# Substitution by substitution: a minibinder for a Nonlabens prophage protein

The target is a prophage protein from Nonlabens.

Target sequence: MRNPLKRLACSITGHQMEISHVVNDRVNEMCCKKCNKQVTNNIYGETVPLNDLYTRINRSLGQLARKKQQQRPRVAISKAKAA

Starting binder: SSEDDKVKEAAQKIVDKAVKYIEKLDDEDSLEQLLQAKKIVKQAMEKIEEMMEEVDSEGAKSYAKSAKDGLIFLYEELDELAAEAEEEAEG

The predicted pose of the binder on its target:
């Protein structure tokens, strides 16, 4: 059962971030396994909250990443990444 | 709604306009279409910057900066696509 202690534990032990969606070769969306906090990274590599604004931006970045693959193929791992 | 809500909504609309143009790009877009997309995204960045200069709230400023940072990312990706399109045309 989830309870407030999981949020307190993240405050003490830090978050356990796991990639929830790969946007492109530079941007990921992440979710904490303990408290479900969602984050992404900006152009400077800083972790920022995943809000509606970044959701829209990341969708467009993913579209452009697919166009880049059509113009210049990436390594095989990129071809296997989930949509 | 508060002034923060108005700033956030304005930033969302500016971003939406740029994103909608990007959504209209076809898989085989011309260099001209990519350059136009870059121009539209850059204009959106400039509008966000102007809005930030008049905003007093740190929360609204931070949100607007997030919008600007996202648009910069899109601009750089479009720039790479346009450069590749130019190379392919030259052959």
């Amino acid at each position: 059962m989830r309870n407030p202690l999981k949020r307190l534990a993240c405050s003490i032990t830090g978050h356990q971030m796991e990639i929830s969606h790969v946007v492109n070769d530079r941007v990921n969306e992440m979710c904490c396994k303990k408290c479900n906090k969602q984050v992404t990274n900006n152009i400077y590599g800083e972790t920022v909250p995943l809000n509606d604004l970044y959701t829209r931006i990341n969708r467009s970045l993913g579209q452009l990443a697919r166009k880049k693959q059509q113009q210049r193929p990436r390594v095989a791992i990129s071809k296997a990444k989930a949509a | 709604s508060s002034e923060d809500d108005k700033v956030k909504e304005a930033a969302q609309k500016i971003v939406d306009k740029a994103v909608k143009y990007i959504e209209k790009l076809d898989d085989e877009d011309s260099l001209e279409q990519l350059l136009q997309a870059k121009k539209i995204v850059k204009q959106a960045m400039e509008k966000i910057e102007e809005m930030m200069e008049e905003v007093d709230s740190e929360g609204a400023k931070s949100y607007a900066k997030s919008a600007k940072d996202g648009l910069i990312f899109l601009y750089e990706e479009l720039d790479e696509l346009a450069a590749e399109a130019e190379e392919e045309a030259e052959g």

Every structure and binding effect here is a computer prediction, not a measurement.

## Mutant 1: K13R, V19A, Y63F

If K13R, V19A and Y63F are engineered into the starting binder, the target is predicted to find it a tighter partner. In the binder's first helix, A19 rests against target R56, which valine only grazed, while position 13 makes no steady contact either way. In the third helix, F63 keeps tyrosine's contact with target L53, and shedding a hydroxyl plausibly suits that greasy neighbor. No substitution can be credited alone, but all three carry forward in the incumbent, the best design so far.

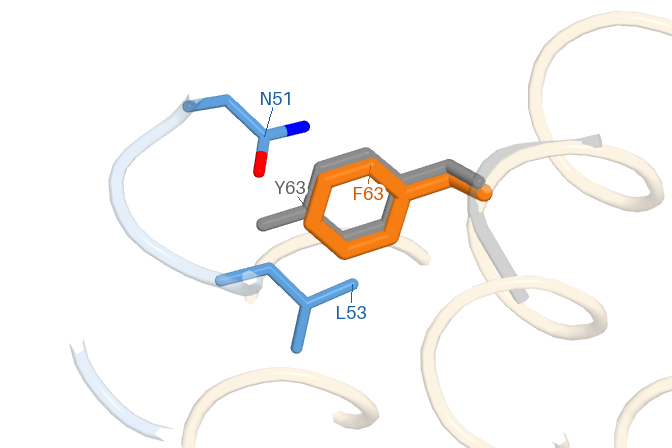
Y63F beside target N51 and L53, with the old side chain gray, the new one orange and target residues blue. Only one of the repeated predictions is pictured each time, with dashes for its possible hydrogen bonds; a bond that most other predictions lack is treated as absent in the text.

## Mutant 2: E23D, E76D, E84L

Introduced into the binder, E23D, E76D and E84L give a predicted affinity that is essentially conserved. In the first helix, D23 gains a hydrogen bond to target S60 and a salt bridge to target R56, but binder D16 loses its own bridge to that arginine, so the changes may cancel. D76 stays peripheral, and L84 meets target Q71 as glutamate did. The incumbent stands.

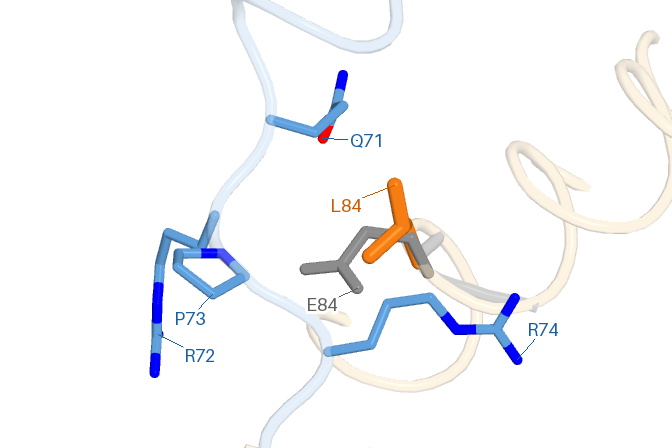
E84L near target Q71, R72 and R74, with the old binder laid onto the new pose.

## Mutant 3: A19P, I72T, E77L

For predicted binding, A19P, I72T and E77L are very harmful. In the third helix, L77 touches target L61 and L64 but gives up glutamate's salt bridge to target K68. T72 settles against target I43, while binder D69 loses its hydrogen bond to target Y44. P19 eases away from target R56, and proline may also distort the first helix.

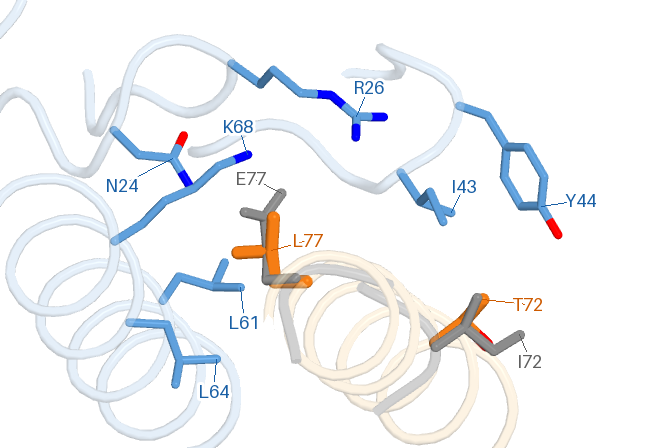
E77L and I72T among target I43, Y44, L61, L64 and K68.

## Mutant 4: A19S, E77N, L81Y

A19S, E77N and L81Y in the binder are expected to lower affinity sharply. S19 adds a hydrogen bond to target S60, but neutral N77 loses both the bridge to target K68 and the contact with target L64. One turn along, Y81 still reaches target K67, K68 and Q71 but also lets go of L64. Weaker cover for that hydrophobic side chain is a plausible cost.

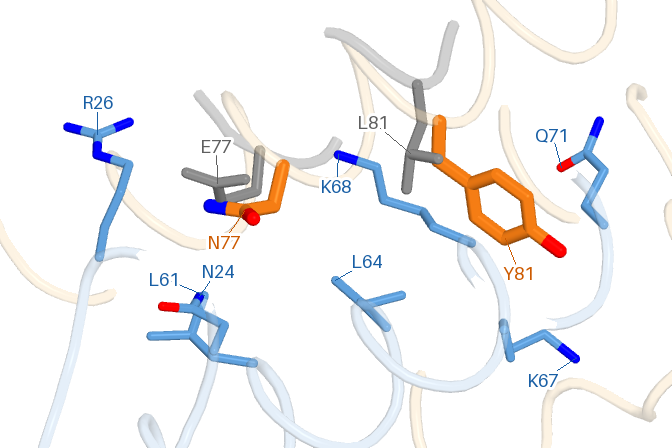
L81Y and E77N near target L61, L64, K67, K68 and Q71.

## Mutant 5: L25M, L74K, A85W

Next come L25M, L74K and A85W: predicted binding worsens drastically. No reliable bound arrangement emerges, so only the old contacts offer clues. Binder L74 lay against target S60 and L61, where lysine's charge would probably be hard to bury. However, loop residue L25 made a backbone hydrogen bond to target K67, and W85 adds bulk where alanine had no steady contact, so the cause remains open.

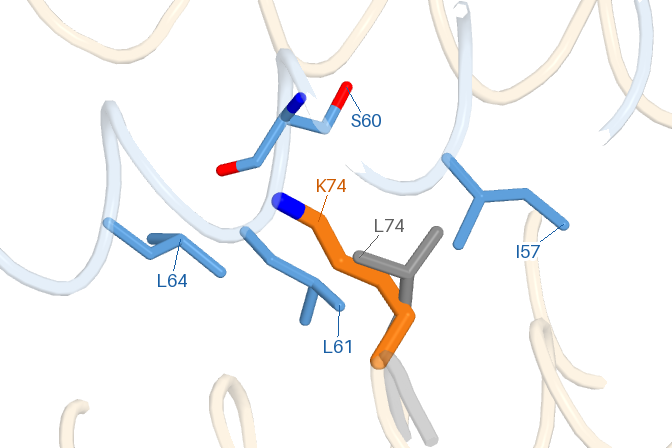
L74K with target I57, S60, L61 and L64.

## Mutant 6: D29N, F73A, L81K

Set against the incumbent, the D29N, F73A, L81K mutant shows inferior predicted binding. Binder F73 spanned target R26, V27, N42, I43 and L61; alanine reaches only L61. N29, in a loop, gives up the salt bridge to target K67. K81 keeps contact with target L64 but brings positive charge toward the target's lysines, and binder E77 loses its bridge to K68. Both packing and charge pairing seem to suffer.

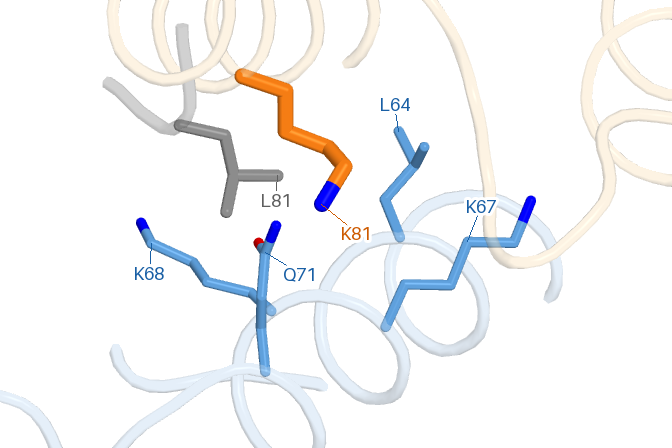
L81K beside target L64, K67, K68 and Q71.

## Mutant 7: F73E, E77S, L81F

With F73E, E77S and L81F, the target is predicted to find the binder a much looser partner. E73 forms a salt bridge with target R26 but places a charge beside hydrophobic target I43 and L61. Short, neutral S77 loses the bridge to target K68. F81, like tyrosine before it, misses target L64, suggesting that a ring fits this spot poorly.

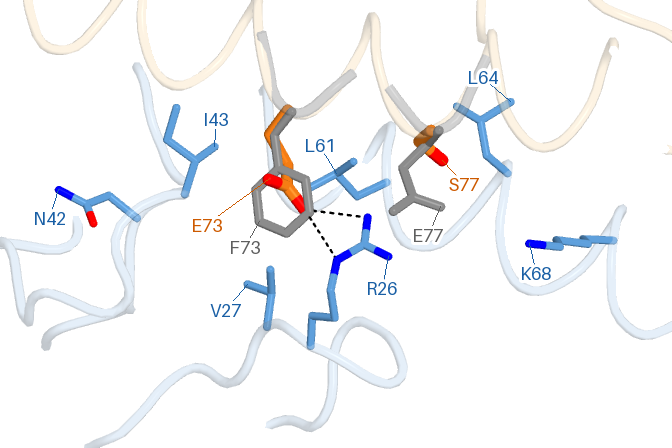
F73E and E77S among target R26, I43, L61, L64 and K68.

## Mutant 8: D29Y, L81I, E88R

Together, D29Y, L81I and E88R give a computed affinity that is about the same. I81 keeps leucine's contacts with target L64 and K68, and its backbone hydrogen-bonds to target Q71. Y29 lies against target K67 instead of pairing with its charge, and R88 trades a salt bridge to target R72 for contact with Q71. Neither bridge appears essential, and the incumbent stays.

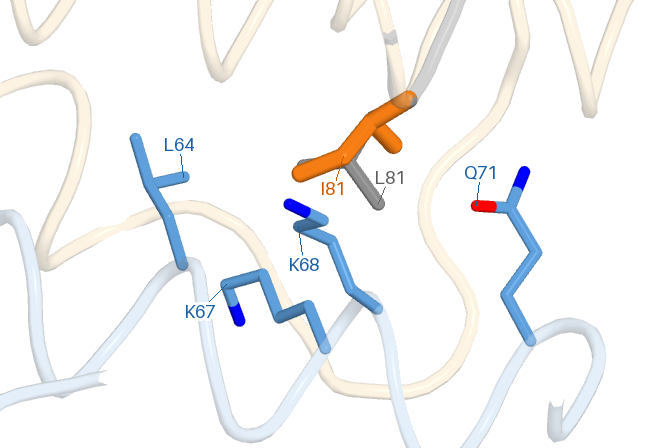
L81I beside target L64, K67, K68 and Q71.

## Mutant 9: V15L, D69V, L81V

The substitutions V15L, D69V and L81V prove strongly harmful to modelled binding. L15 extends its reach from target L53 to R56 and I57. But V69 cannot make aspartate's hydrogen bond to target Y44, and V81, one carbon smaller than isoleucine, falls short of target L64. Those losses may outweigh the added packing.

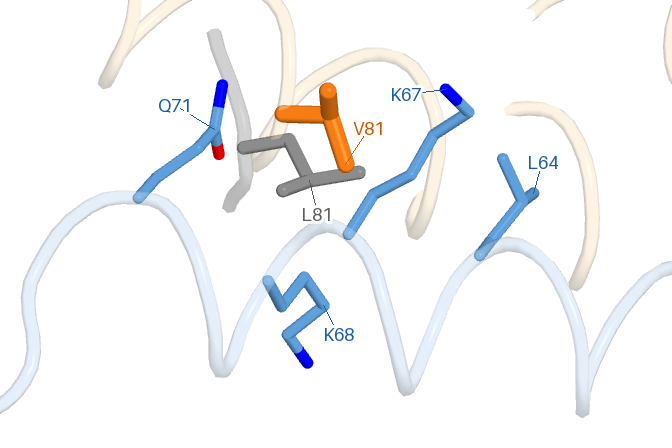
L81V with target L64, K67, K68 and Q71.

## Mutant 10: D29N, G70R, A89L

D29N, G70R and A89L are expected to lower affinity for the target. Glycine 70, in the third helix, only brushed target I57; arginine contacts Y54 and I57 and hydrogen-bonds to N58 and the N41 backbone. Yet binder E77 slips off target L64 and binder L81 off target K67, so the extra bulk may shift the helix. N29 also loses its salt bridge, while L89 makes no steady contact.

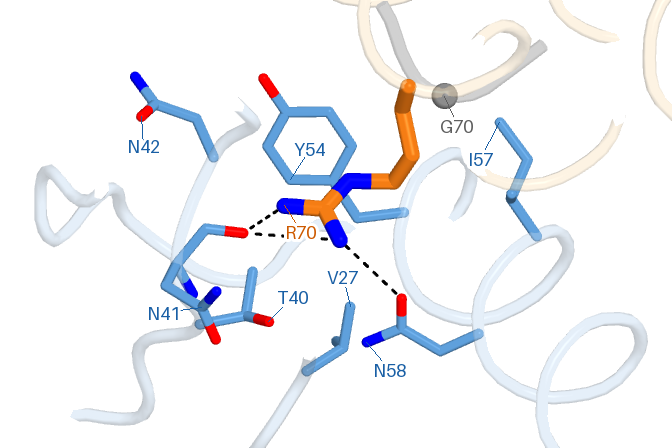
G70R among target N41, Y54, I57 and N58.

## Mutant 11: E23D, F73M, E84L

Here the substitutions are E23D, F73M and E84L: predicted binding improves. D23 hydrogen-bonds to target S60, and L84 keeps the contact with target Q71. M73 touches fewer residues than phenylalanine but retains target I43 and L61, staying hydrophobic while adding flexibility. Nearby, binder K65 gains a hydrogen bond to target Y44, and binder D69 now meets target I43.

Mutant 2 shared E23D and E84L without a gain, which points toward F73M, although that mutant's E76D clouds the comparison. All three substitutions enter the new incumbent.

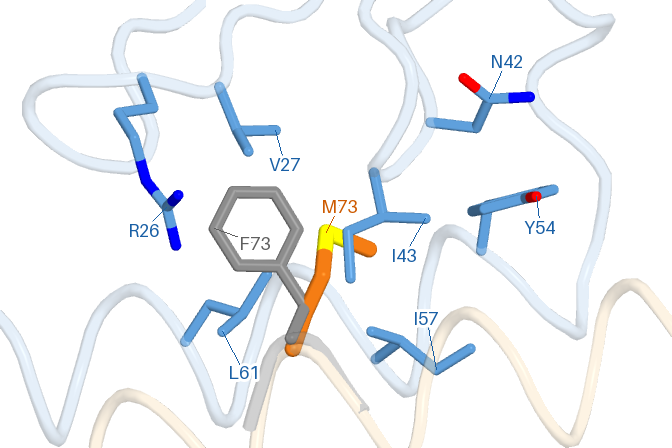
F73M among target R26, V27, N42, I43 and L61.

## Mutant 12: D16N, I22V, E28D

Compared with the new incumbent, the D16N, I22V, E28D mutant has practically indistinguishable predicted binding. N16 gives up the salt bridge to target R56, V22 still reaches target L64, and loop position 28 remains without a steady partner. The bridge may be dispensable, or a new hydrogen bond from the binder's A19 backbone to target S60 may compensate.

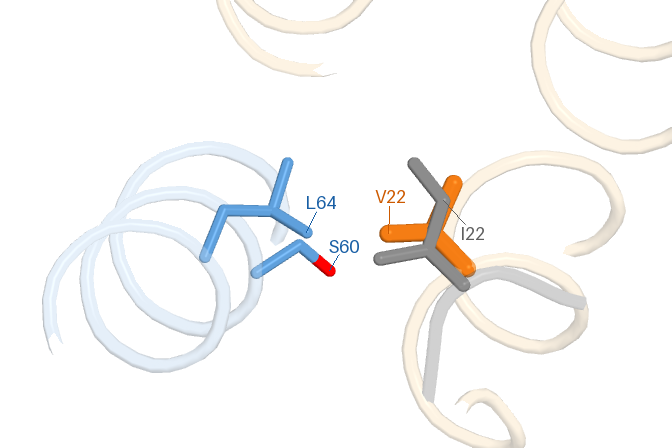
I22V beside target S60 and L64.

## Mutant 13: K20N, I22V, S66N

If K20N, I22V and S66N are built in, the target should, by prediction, find a largely unchanged partner. N20 hydrogen-bonds to target R56 where lysine had no steady contact, and V22 again holds target L64. N66 keeps serine's contact with target Y54 and adds a backbone hydrogen bond. The extra bonds bring no clear gain, perhaps because water serves these polar groups equally well.

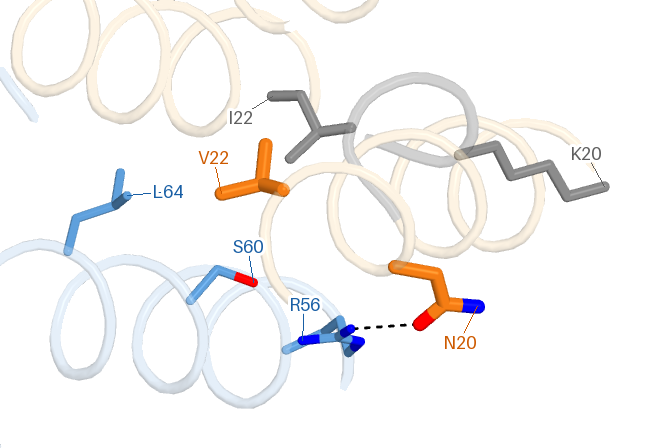
I22V and K20N near target R56, S60 and L64.

## Mutant 14: Q12M, S66N, E77D

Introducing Q12M, S66N and E77D leaves predicted affinity roughly conserved. M12 adds target D52 to its contact with L53, and N66 stays on target Y54. D77 loses the incumbent's bridge to target R26 but keeps the K68 bridge and the L64 contact. Leucine, asparagine and serine here all appeared in much poorer mutants, suggesting that negative charge matters more than length.

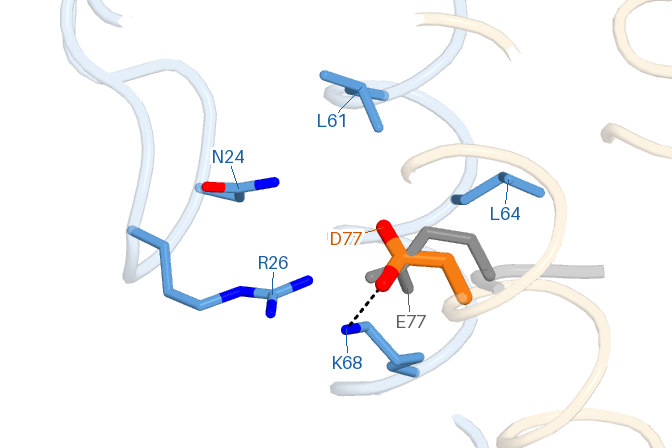
E77D among target R26, L61, L64 and K68.

## Mutant 15: Q12M, D16N, S66N

For modelled binding, Q12M, D16N and S66N are of little consequence. M12 again touches target D52 and L53, N66 remains against target Y54, and N16 only skims target R56. Losing that salt bridge again without a clear penalty suggests it contributes little.

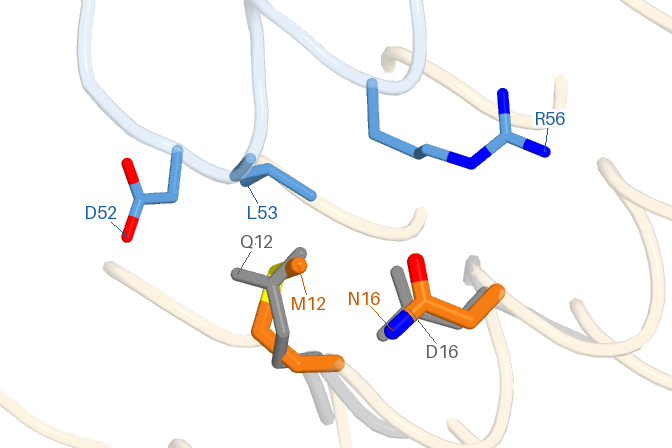
Q12M and D16N near target D52, L53 and R56.

## Mutant 16: Q12L, D69N, E87R

Q12L, D69N and E87R in the binder are expected to reduce affinity. L12 makes the same contacts as the tolerated methionine, and position 87 has no steady partner, so suspicion falls on D69N. Asparagine keeps target I43 but loses both the packing and the hydrogen bond with target Y44, and binder K65 lets go of Y44 too. Aspartate may be the better acceptor for that tyrosine's hydroxyl.

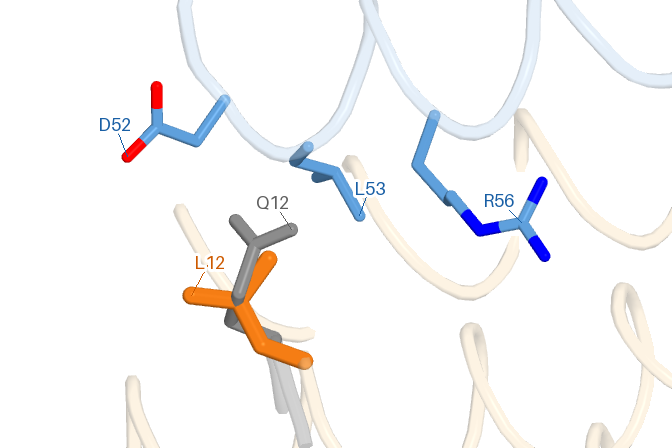
Q12L beside target D52, L53 and R56.

## Mutant 17: Q12S, D69A, L81E

With Q12S, D69A and L81E, predicted binding worsens greatly. Small S12 hardly reaches target L53, and the hydrogen bonds from binder positions 65 and 69 to target Y44 both disappear. E81 lies along target K67 and K68 without forming a salt bridge, and it abandons target L64. Despite the lysines nearby, this position seems to need an aliphatic side chain.

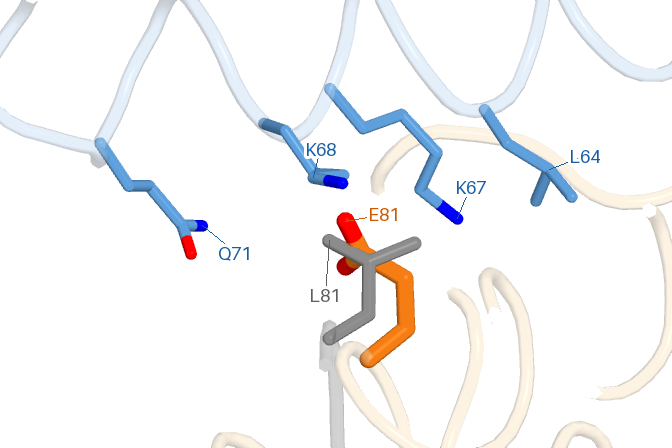
L81E beside target L64, K67, K68 and Q71.

## Mutant 18: S66L, D69Y, I72A

Measured up computationally against the incumbent, the S66L, D69Y, I72A mutant binds less well. L66 reaches target V48, and Y69 lies against target Y44 and E46, but both hydrogen bonds to Y44 are gone again. A72 touches Y44 instead of target I43, which position 69 also leaves. The added bulk apparently cannot replace the original fit.

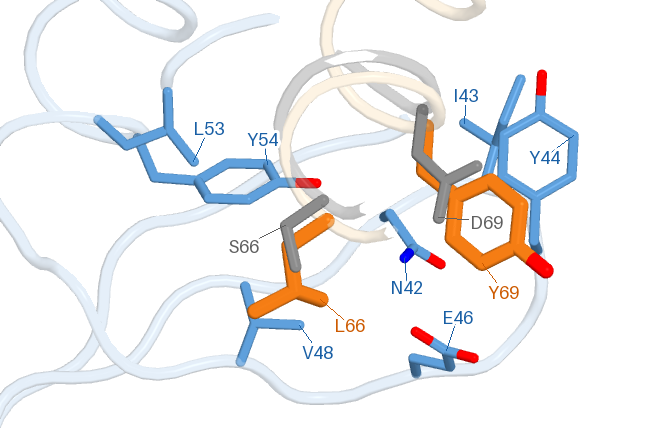
D69Y and S66L among target I43, Y44, E46, V48 and Y54.

## Mutant 19: D23E, V55T, E87A

Given D23E, V55T and E87A, the target is predicted to find the binder much the same partner. Restoring glutamate at 23 removes the hydrogen bond to target S60, leaving only glancing contact with target R56 and Q63. Binder positions 55 and 87 have no steady contacts before or after. The S60 bond therefore looks optional, and the incumbent stays.

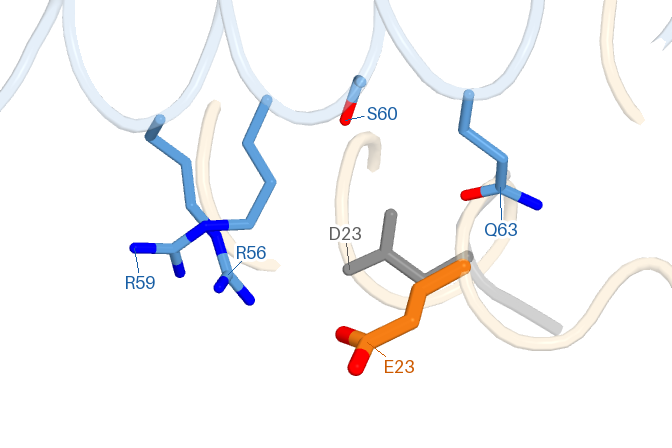
D23E near target R56, R59, S60 and Q63.

## What this target wants

The best design is mutant 11, which carries K13R, V19A, E23D, Y63F, F73M and E84L. It is predicted to bind better than the start, with a confidently modelled interface.

Final binder: SSEDDKVKEAAQRIVDKAAKYIDKLDDEDSLEQLLQAKKIVKQAMEKIEEMMEEVDSEGAKSFAKSAKDGLIMLYEELDELAALAEEEAEG

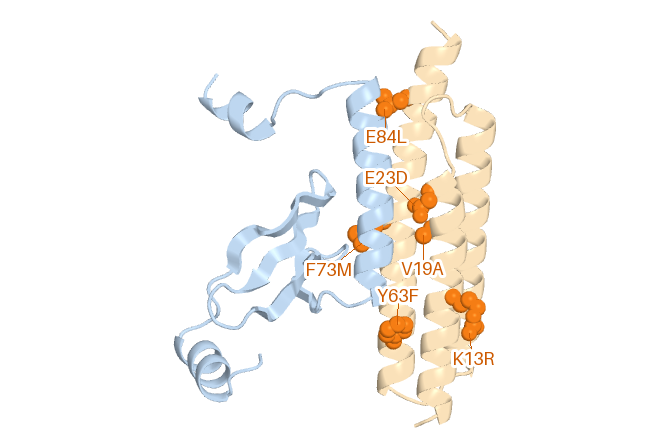
The whole final complex, with the target pale blue, the binder pale orange and side chains that differ from the start as orange spheres.

The predictions favor a binder whose third helix carries the interface, though the substitutions came in groups and each preference is an inference. Position 81 wants leucine or isoleucine against target L64: every replacement that lost this contact belonged to a far poorer mutant. Position 73 wants a sizable hydrophobe, such as methionine, over target I43 and L61, and leucine is the safe choice at 74. Two acids support this packing: aspartate at 69, hydrogen-bonded to target Y44, and glutamate or aspartate at 77, paired with target K68.

Binder positions 12, 16, 22, 23 and 66 accept modest changes with little predicted effect. The things to avoid are charges at 73, 74 or 81, alanine at 73, rings or valine at 81, neutral residues at 69 or 77, and probably arginine at 70 or proline at 19. The predictions favor preserving the central contacts over collecting new ones at their expense.